# Designing a nanobody against a DUF393 domain-containing protein

The target is a DUF393 domain-containing protein from a Solirubrobacterales bacterium.

Target sequence: MSTHTSADLASEPEGRWTLLYDTECGFCTWTVAAILACDRRGRLVPCALQSARAEALLEDLDAEQRLASVHLSGPDGERFSAGAALAEIVALLPGGNLPARALARRPRLTGFAYELVAGHRSQLSRALPAAIERAARARVKRAEGDAAVPG

Starting nanobody, numbered sequentially along the chain: QVQLQESGGGLVQAGGSLRLSCAASGTTISRYPMGWYRQAPGKERELVASINRFGDTDYADSVKGRFTISRDNAKNTVYLQMNSLKPEDTAVYYCAVPNPGYYPSEDDYYYWGQGTQVTVSS

Modelled complex:
């Protein structure tokens, strides 16, 4: 841990976005790995929902609300969940502004599509080959561990 | 925490103009969809205008062509320019930031301002 104070963290000029995901969901972990593979500028830092850091970032939500969806936490206190988080994640990726705008123009459709996929995540996780899940999990855990080091 | 403060309301003659402002603190609103709502005495609160982070806007039919929503992300502020005001525009106007837990968030706003009164005399 660096000697940074809360004021130092709030003044950091380049903010990174924390992508909060359910590490006990294979499909969710694979999706995060795919997102991170596209995140060439390093704008996203994965954070397991089961971690103490996630509890601090989502203290306004109860345990059921925290596990209900993916969450995105921004450097200026921004917070998005579910389909809204999906649109913002896409906007952060290279070339993502146009698809993100398309999602934002149909917010109810985007939210419905997110919930449909999320409702089947157990089935999607069971369909995921074990080797792919292991590779995705390793990639996500490395990115999460690297982000714990300041800089 | 997140606070929204509306200003710019007042008394105006029919046909006149007002510009409402909604200054946000406690969060950066540049990535949020934002909305203006109004509530006349004895009526339900209704959506007047909305703007998403990309600048796409939507308006109630009753105000199209007369009202313009805009945002200034550098000032963390959303505006409602109201032109050609009519007595039926008399209401308390509220700005809102959507609830981050839902998409879409128009019916479940996370934060509301306290409102600013607009009164249009004939």
């Amino acid at each position: 841990m660096s000697t940074h104070t809360s004021a130092d963290l709030a003044s950091e000029p380049e903010g990174r976005w924390t992508l909060l995901y359910d590490t006990e969901c294979g499909f969710c972990t694979w999706t995060v790995a795919a997102i991170l593979a596209c995140d060439r500028r390093g704008r996203l830092v994965p954070c397991a929902l089961q971690s103490a850091r996630a509890e601090a970032l989502l203290e306004d939500l109860d345990a059921e609300q925290r596990l209900a969806s993916v969450h995105l936490s921004g450097p200026d206190g921004e917070r998005f969940s579910a389909g809204a988080a999906l649109a913002e994640i896409v906007a952060l990726l290279p070339g993502g502004n146009l698809p993100a705008r398309a999602l934002a123009r149909r917010p109810r459709l985007t939210g419905f599509a997110y919930e449909l996929v999320a409702g089947h995540r157990s089935q999607l996780s069971r369909a995921l080959p074990a080797a792919i899940e292991r590779a995705a999990r390793a990639r996500v855990k490395r990115a999460e561990g690297d982000a714990a080091v300041p800089g | 925490q997140v606070q929204l403060q509306e200003s710019g309301g007042g008394l105006v003659q029919a046909g006149g103009s007002l510009r409402l402002s909604c200054a946000a603190s406690g969060t950066t609103i540049s990535r949020y969809p934002m909305g203006w709502y109004r509530q006349a005495p004895g009526k339900e609160r209704e959506l007047v205008a909305s703007i998403n982070r990309f600048g796409d806007t939507d308006y109630a039919d009753s105000v199209k062509g007369r009202f313009t929503i805009s945002r200034d992300n550098a000032k963390n502020t959303v505006y409602l320019q109201m032109n050609s005001l009519k007595p039926e525009d008399t209401a308390v106007y509220y700005c809102a930031v959507p609830n981050p837990g839902y998409y879409p968030s128009e019916d479940d706003y996370y934060y509301w301002g306290q409102g600013t009164q607009v009164t249009v005399s004939s």

All structures and binding effects here are model predictions, and experiments might show something different.

## CDR3 and the neighbouring loops

Round 1 changes the binder's tyrosine 103 to methionine, tyrosine 109 to asparagine and tyrosine 110 to histidine, all in CDR3. The predicted effect is positive. The pose shifts: Tyr103 lay against target Ala84, whereas the flexible Met103 lies against target Glu115. Positions 109 and 110 make no lasting contact before or after, but the gain cannot be assigned to one edit. This design becomes the parent, the best so far, on which later rounds build until another improves on it.

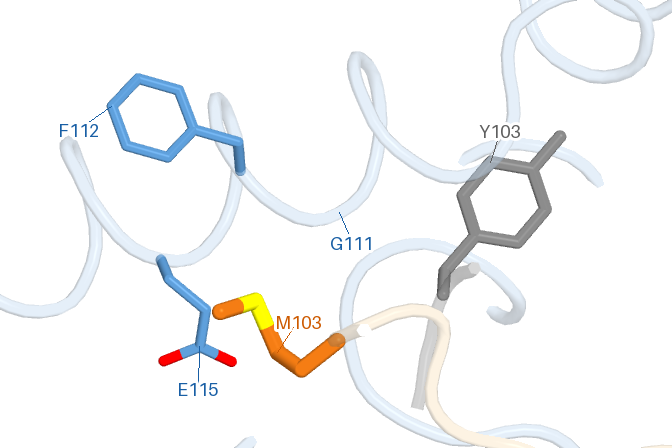
Tyrosine 103 to methionine near target Gly111, Phe112 and Glu115, with the old side chain gray, the new one orange and target residues blue. The close-ups each come from a single predicted structure, whose polar contacts are dashed; a bond that most other predictions lack is treated as absent in the text.

Round 2 changes arginine 31 to asparagine in CDR1, with proline 100 to alanine and tyrosine 102 to valine in CDR3. The predicted effect is strongly negative. In the parent, binder Arg31 rests on target Trp17 and forms a salt bridge with Glu88, which a short, neutral asparagine cannot do. Binder Pro100 meets target Arg79, and Tyr102 covers target Gly83, Ala84 and Pro107. The variant has no reliable placement, and its edits are discarded.

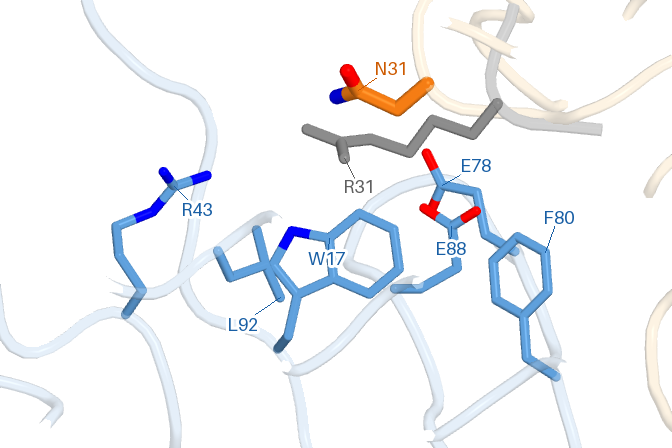
Arginine 31 to asparagine, with target Trp17, Arg43, Phe80 and Glu88.

Round 3 changes tyrosine 102 to arginine alone. The predicted effect is neutral, and the parent stays. Arginine gives up the ring's contacts, but the pose shifts and binder Arg31 gains a contact with target Glu78. The rearrangement may offset the loss, so this parent does not strictly need the ring.

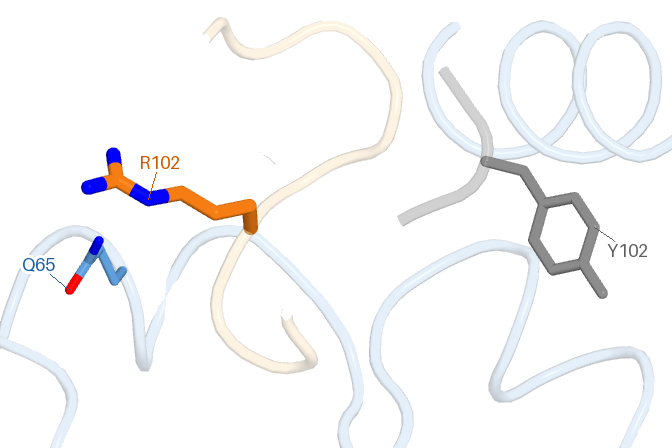
Tyrosine 102 to arginine, with target Gln65.

Round 4 changes aspartate 56 to asparagine in CDR2, with tyrosine 102 to glycine and aspartate 107 to glutamate. A large negative effect is predicted. Binder Asp56 pairs with target Arg101 and Arg105, and asparagine keeps its shape but removes its charge. Glycine strips away the ring at 102, while binder Asp107 has no persistent contact to lose. The first two edits are plausible causes, but the variant's pose is too uncertain to tell.

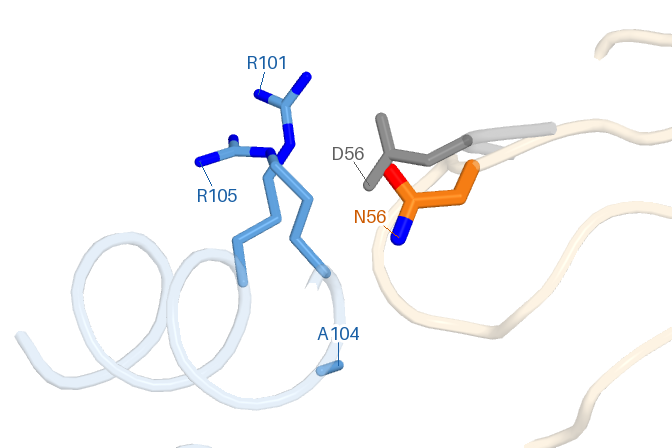
Aspartate 56 to asparagine, with target Arg101, Ala104 and Arg105.

Round 5 changes proline 104 to leucine. The predicted effect is sharply negative, and no dependable pose emerges. Binder Pro104 only grazes target Arg108, so lost contact explains little. Proline restricts the backbone, and it may hold CDR3 in a useful shape.

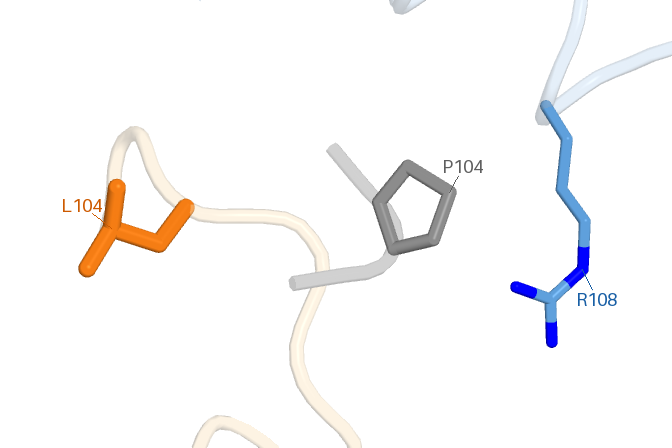
Proline 104 to leucine, with target Arg108.

## Around the target's Glu88, Asp76 and Arg79

Round 6 changes arginine 53 to glutamine and threonine 57 to alanine in CDR2, with proline 98 to isoleucine in CDR3. Here the predicted effect is positive, and all three edits enter the parent. Binder Arg53 formed a salt bridge with target Glu88, and Gln53 donates a hydrogen bond instead. Since binder Arg31 also pairs with Glu88, a neutral partner may avoid crowding positive charges, though no variant isolates this edit. Positions 57 and 98 stay clear of the target, while binder Thr28 gains packing and a hydrogen bond with target Asp76.

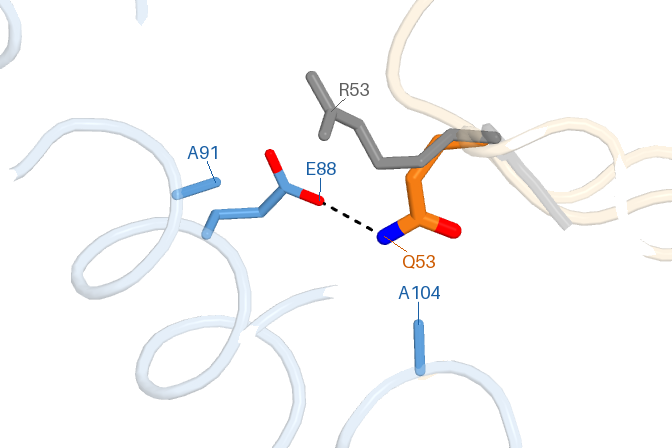
Arginine 53 to glutamine, with target Glu88, Ala91 and Ala104.

Round 7 changes threonine 27 to valine and tyrosine 32 to arginine in CDR1, with glycine 101 to phenylalanine. The predicted effect is strongly negative. Valine lacks the hydroxyl of Thr27, and the hydrogen bond to the backbone of target Asp76 disappears. Binder Tyr32 lay on target Glu78 and Phe80 and bonded to the Arg79 backbone, whereas Arg32 merely brushes that like-charged residue.

Where binder Gly101 hardly touched the target, Phe101 covers target Gly83, Ala84, Ala104, Pro107 and Thr110. However, the pose shifts and binder Thr28 loses its hold. The new packing apparently cannot make up for the losses along CDR1.

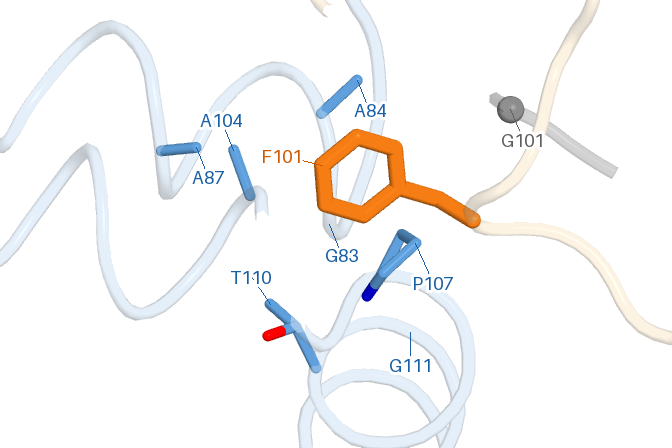
Glycine 101 to phenylalanine, with target Gly83, Ala84, Ala104, Pro107 and Thr110.

Round 8 changes threonine 28 to isoleucine, glutamine 53 to valine and glycine 101 to glutamine. The outcome is a large negative predicted effect, with no trustworthy pose. Neither isoleucine nor valine can supply the side-chain hydrogen bonds that the parent makes to target Asp76 and Glu88. Glutamine also adds bulk where glycine skimmed target Ser81, Ala82 and Ala84. Any of these could contribute.

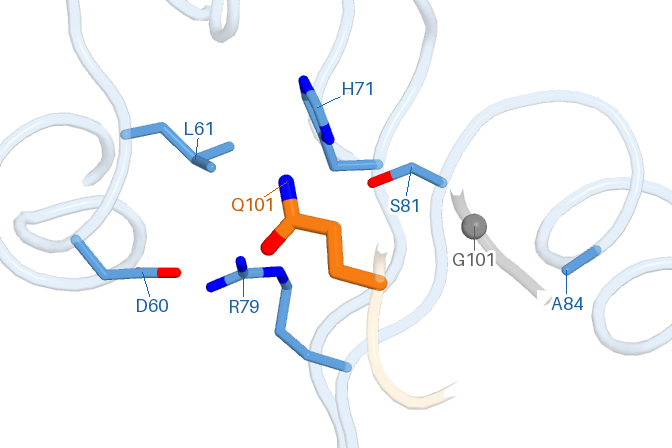
Glycine 101 to glutamine, with target Arg79, Ser81 and Ala84.

Round 9 changes glutamine 53 to arginine, asparagine 99 to arginine and tyrosine 102 to asparagine. The predicted effect is negative. The salt bridge from position 53 to target Glu88 returns, but binder Arg99, replacing a residue without steady contact, sits near target Arg79 and may be repelled. In the shifted pose, Asn102 meets target Gly111 and binder Met103 loses it. Tyr102 had no stable contact in this parent.

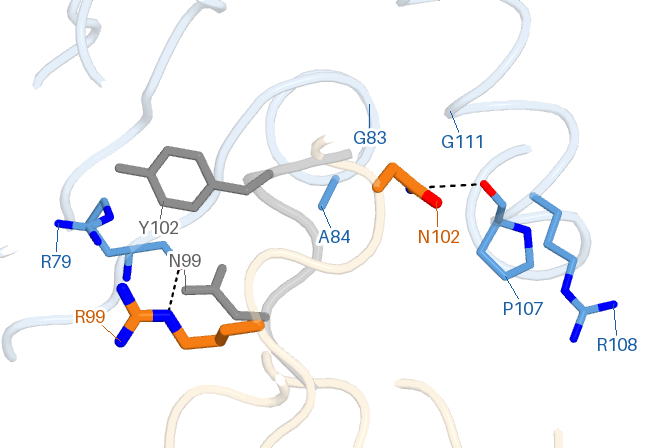
Tyrosine 102 to asparagine and asparagine 99 to arginine, with target Arg79, Ala84, Pro107 and Gly111.

## CDR3 and CDR2 along the target's helices

Round 10 changes proline 100 to glutamate. The predicted effect is positive, and the edit is carried forward. Binder Pro100 only brushed target Ala84, and Glu100 makes no lasting contact, so the benefit appears indirect. Binder Pro104 now rests on target Gly111 and Phe112, and Ser105 gains a backbone hydrogen bond to target Arg108, while Met103 leaves Gly111. Removing proline may let the loop settle differently, and a negative charge may suit this arginine-rich surface.

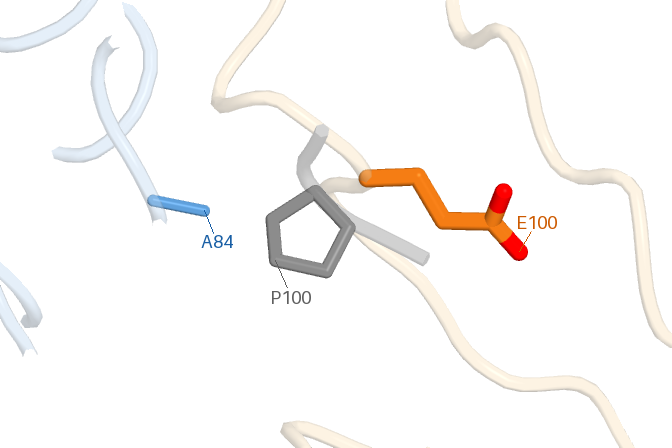
Proline 100 to glutamate, with target Ala84.

Round 11 changes aspartate 56 to tryptophan. The predicted effect is heavily negative, and the binder has no convincing placement. A bulky, neutral ring replaces the carboxylate that paired with target Arg101 and Arg105. This lone edit suggests that the site needs a small acidic partner.

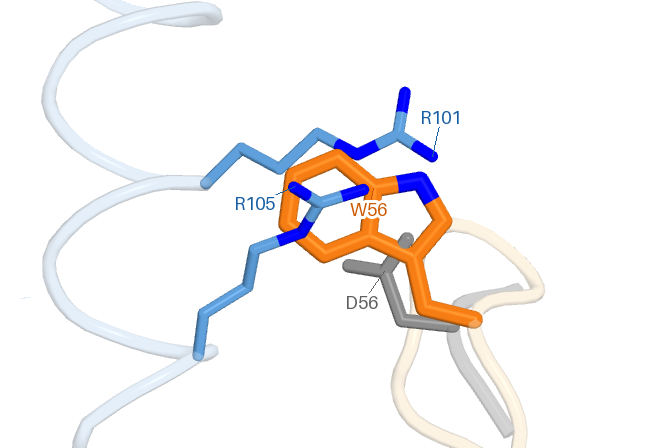
Aspartate 56 to tryptophan, with target Arg101 and Arg105.

Round 12 changes arginine 31 to asparagine, asparagine 52 to tyrosine and aspartate 56 to glutamate. Again a large negative effect is predicted, without a reliable pose. Asn31 cannot reproduce arginine's salt bridge to target Glu88 and is probably too short to reach across Trp17 and Phe80. Tyrosine adds bulk where binder Asn52 skirted target Ala104 and Arg105. Glu56 keeps the charge but lengthens the side chain, and its own effect cannot be separated.

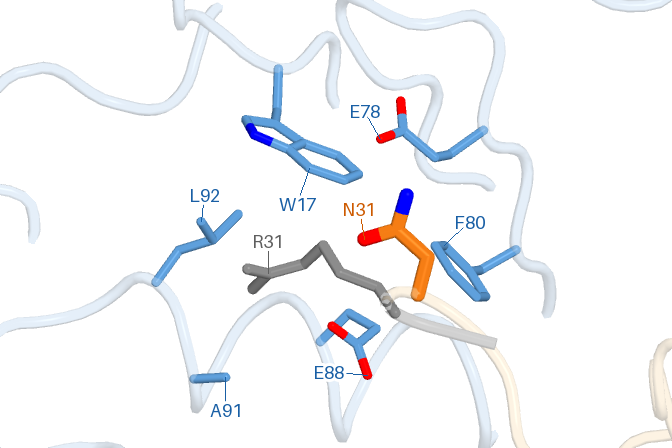
Arginine 31 to asparagine, with target Trp17, Glu78, Phe80 and Glu88.

Round 13 changes threonine 28 to arginine, tyrosine 102 to asparagine and proline 104 to glycine. The predicted effect is strongly negative. Binder Arg28 still touches target Asp76 but loses the hydrogen bond. In this parent, Tyr102 spreads over target Gly83, Ala84, Ala87, Ala104, Pro107 and Thr110, a largely nonpolar patch that suits a flat ring. Asn102 only grazes target Ala82, and Gly104 leaves target Gly111 and Phe112. As the pose shifts, binder Ser105 and Asp107 release target Arg108, and Thr27 loses its bond to the backbone of target Glu78.

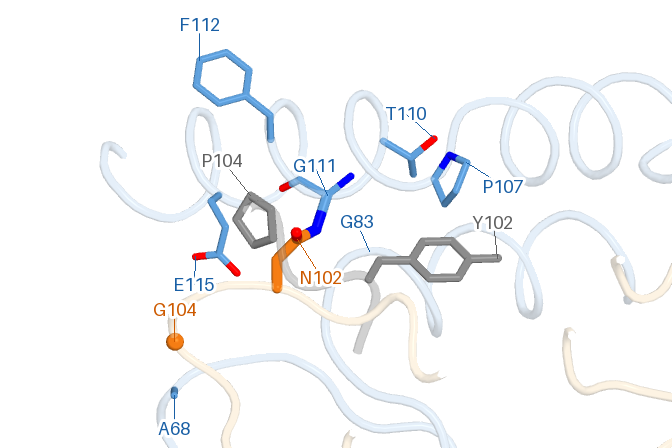
Tyrosine 102 to asparagine and proline 104 to glycine, with target Gly83, Pro107, Thr110, Gly111 and Phe112.

Round 14 changes threonine 27 to asparagine, phenylalanine 54 to aspartate and tyrosine 102 to methionine. The predicted effect is negative by a wide margin, and the pose is unresolved. Binder Thr27 bonded to the target backbone from Asp76 to Glu78, a geometry asparagine may not match. Phe54 lay on target Ala100, Arg101 and Ala104, where aspartate offers little nonpolar surface. Methionine at 102 is hydrophobic but lacks the ring's flat face.

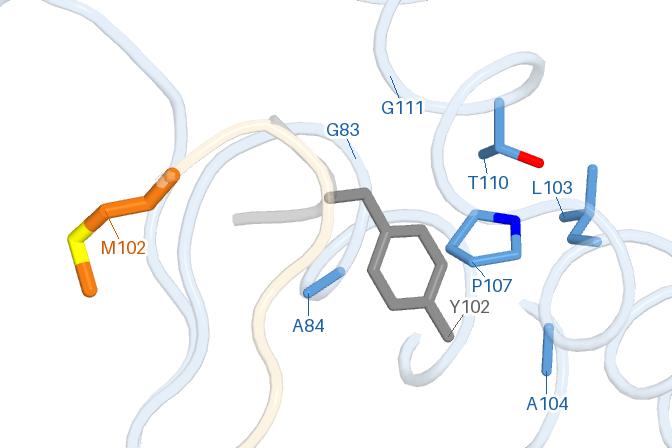
Tyrosine 102 to methionine, with target Gly83, Ala84, Ala104, Pro107 and Thr110.

Round 15 changes asparagine 99 to lysine, glutamate 100 to glutamine and proline 104 to glycine. A large negative predicted effect follows. Lys99 loses a faint contact with target Pro107, while Gln100 lightly touches it and target Ala84. Gly104 again leaves target Gly111 and Phe112, and the bonds to target Arg108 and Glu78 disappear. A floppier, more positively charged loop may be responsible.

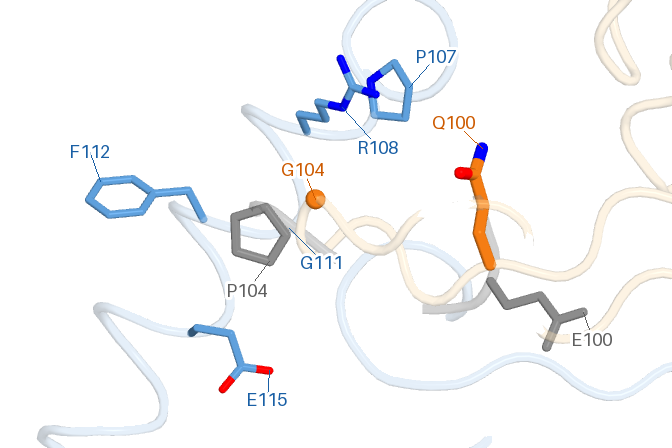
Proline 104 to glycine and glutamate 100 to glutamine, with target Pro107, Arg108, Gly111 and Phe112.

Round 16 changes tyrosine 102 to phenylalanine. The predicted effect is strongly negative. Only a hydroxyl is removed, and the ring covers the same target residues. Yet the bonds to target Arg108 and Glu78 are lost, and binder Arg31 comes near the like-charged target Arg43. The hydroxyl may help position the loop in this parent, but the local contacts do not explain the result.

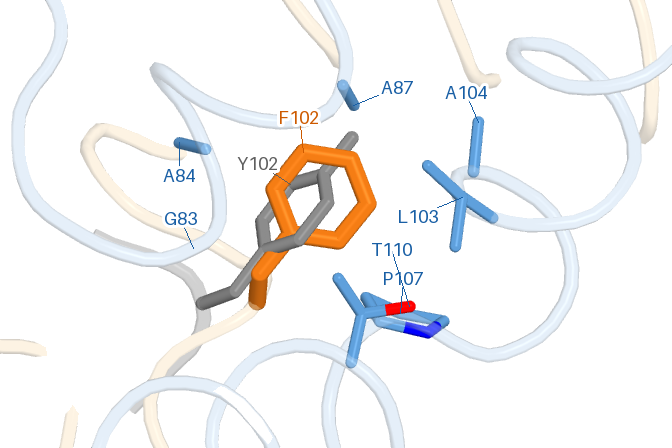
Tyrosine 102 to phenylalanine, with target Gly83, Ala84, Ala87, Ala104, Pro107 and Thr110.

## The whole interface

The best design comes from round 10 and keeps the edits of rounds 1, 6 and 10. Its predicted binding is far better than that of the start, and its interface is modelled with confidence.

Final sequence: QVQLQESGGGLVQAGGSLRLSCAASGTTISRYPMGWYRQAPGKERELVASINQFGDADYADSVKGRFTISRDNAKNTVYLQMNSLKPEDTAVYYCAVINEGYMPSEDDNHYWGQGTQVTVSS

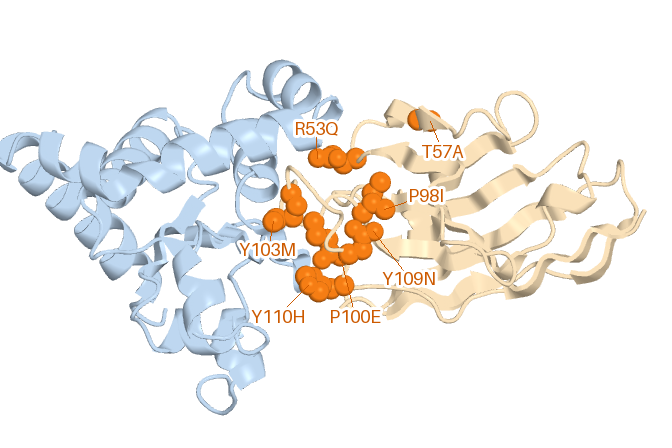
The final complex, with the target pale blue, the binder pale orange and side chains that differ from the start as orange spheres.

In CDR1, the predictions favor small hydroxyl-bearing residues, Thr27 and Thr28, against the target's Asp76 to Glu78 segment. They also favor the long, positive Arg31 reaching target Glu88, and aromatic Tyr32 on target Phe80. In CDR2, they favor a neutral hydrogen-bond donor at 53, a nonpolar ring at 54 and aspartate at 56 facing target Arg101 and Arg105. Except for Asp56, these preferences rest on combined edits.

In CDR3, the predictions favor glutamate over proline at 100, tyrosine at 102 on the alanine-rich patch, and proline at 104, with Ser105 and Asp107 holding target Arg108. They weigh against bulk at binder positions 56 and 101, positive charge at 99, replacing Pro104, and trading CDR1's hydrogen bonds for packing elsewhere. Once Tyr102 is seated on its patch, even phenylalanine is predicted to be a poor substitute.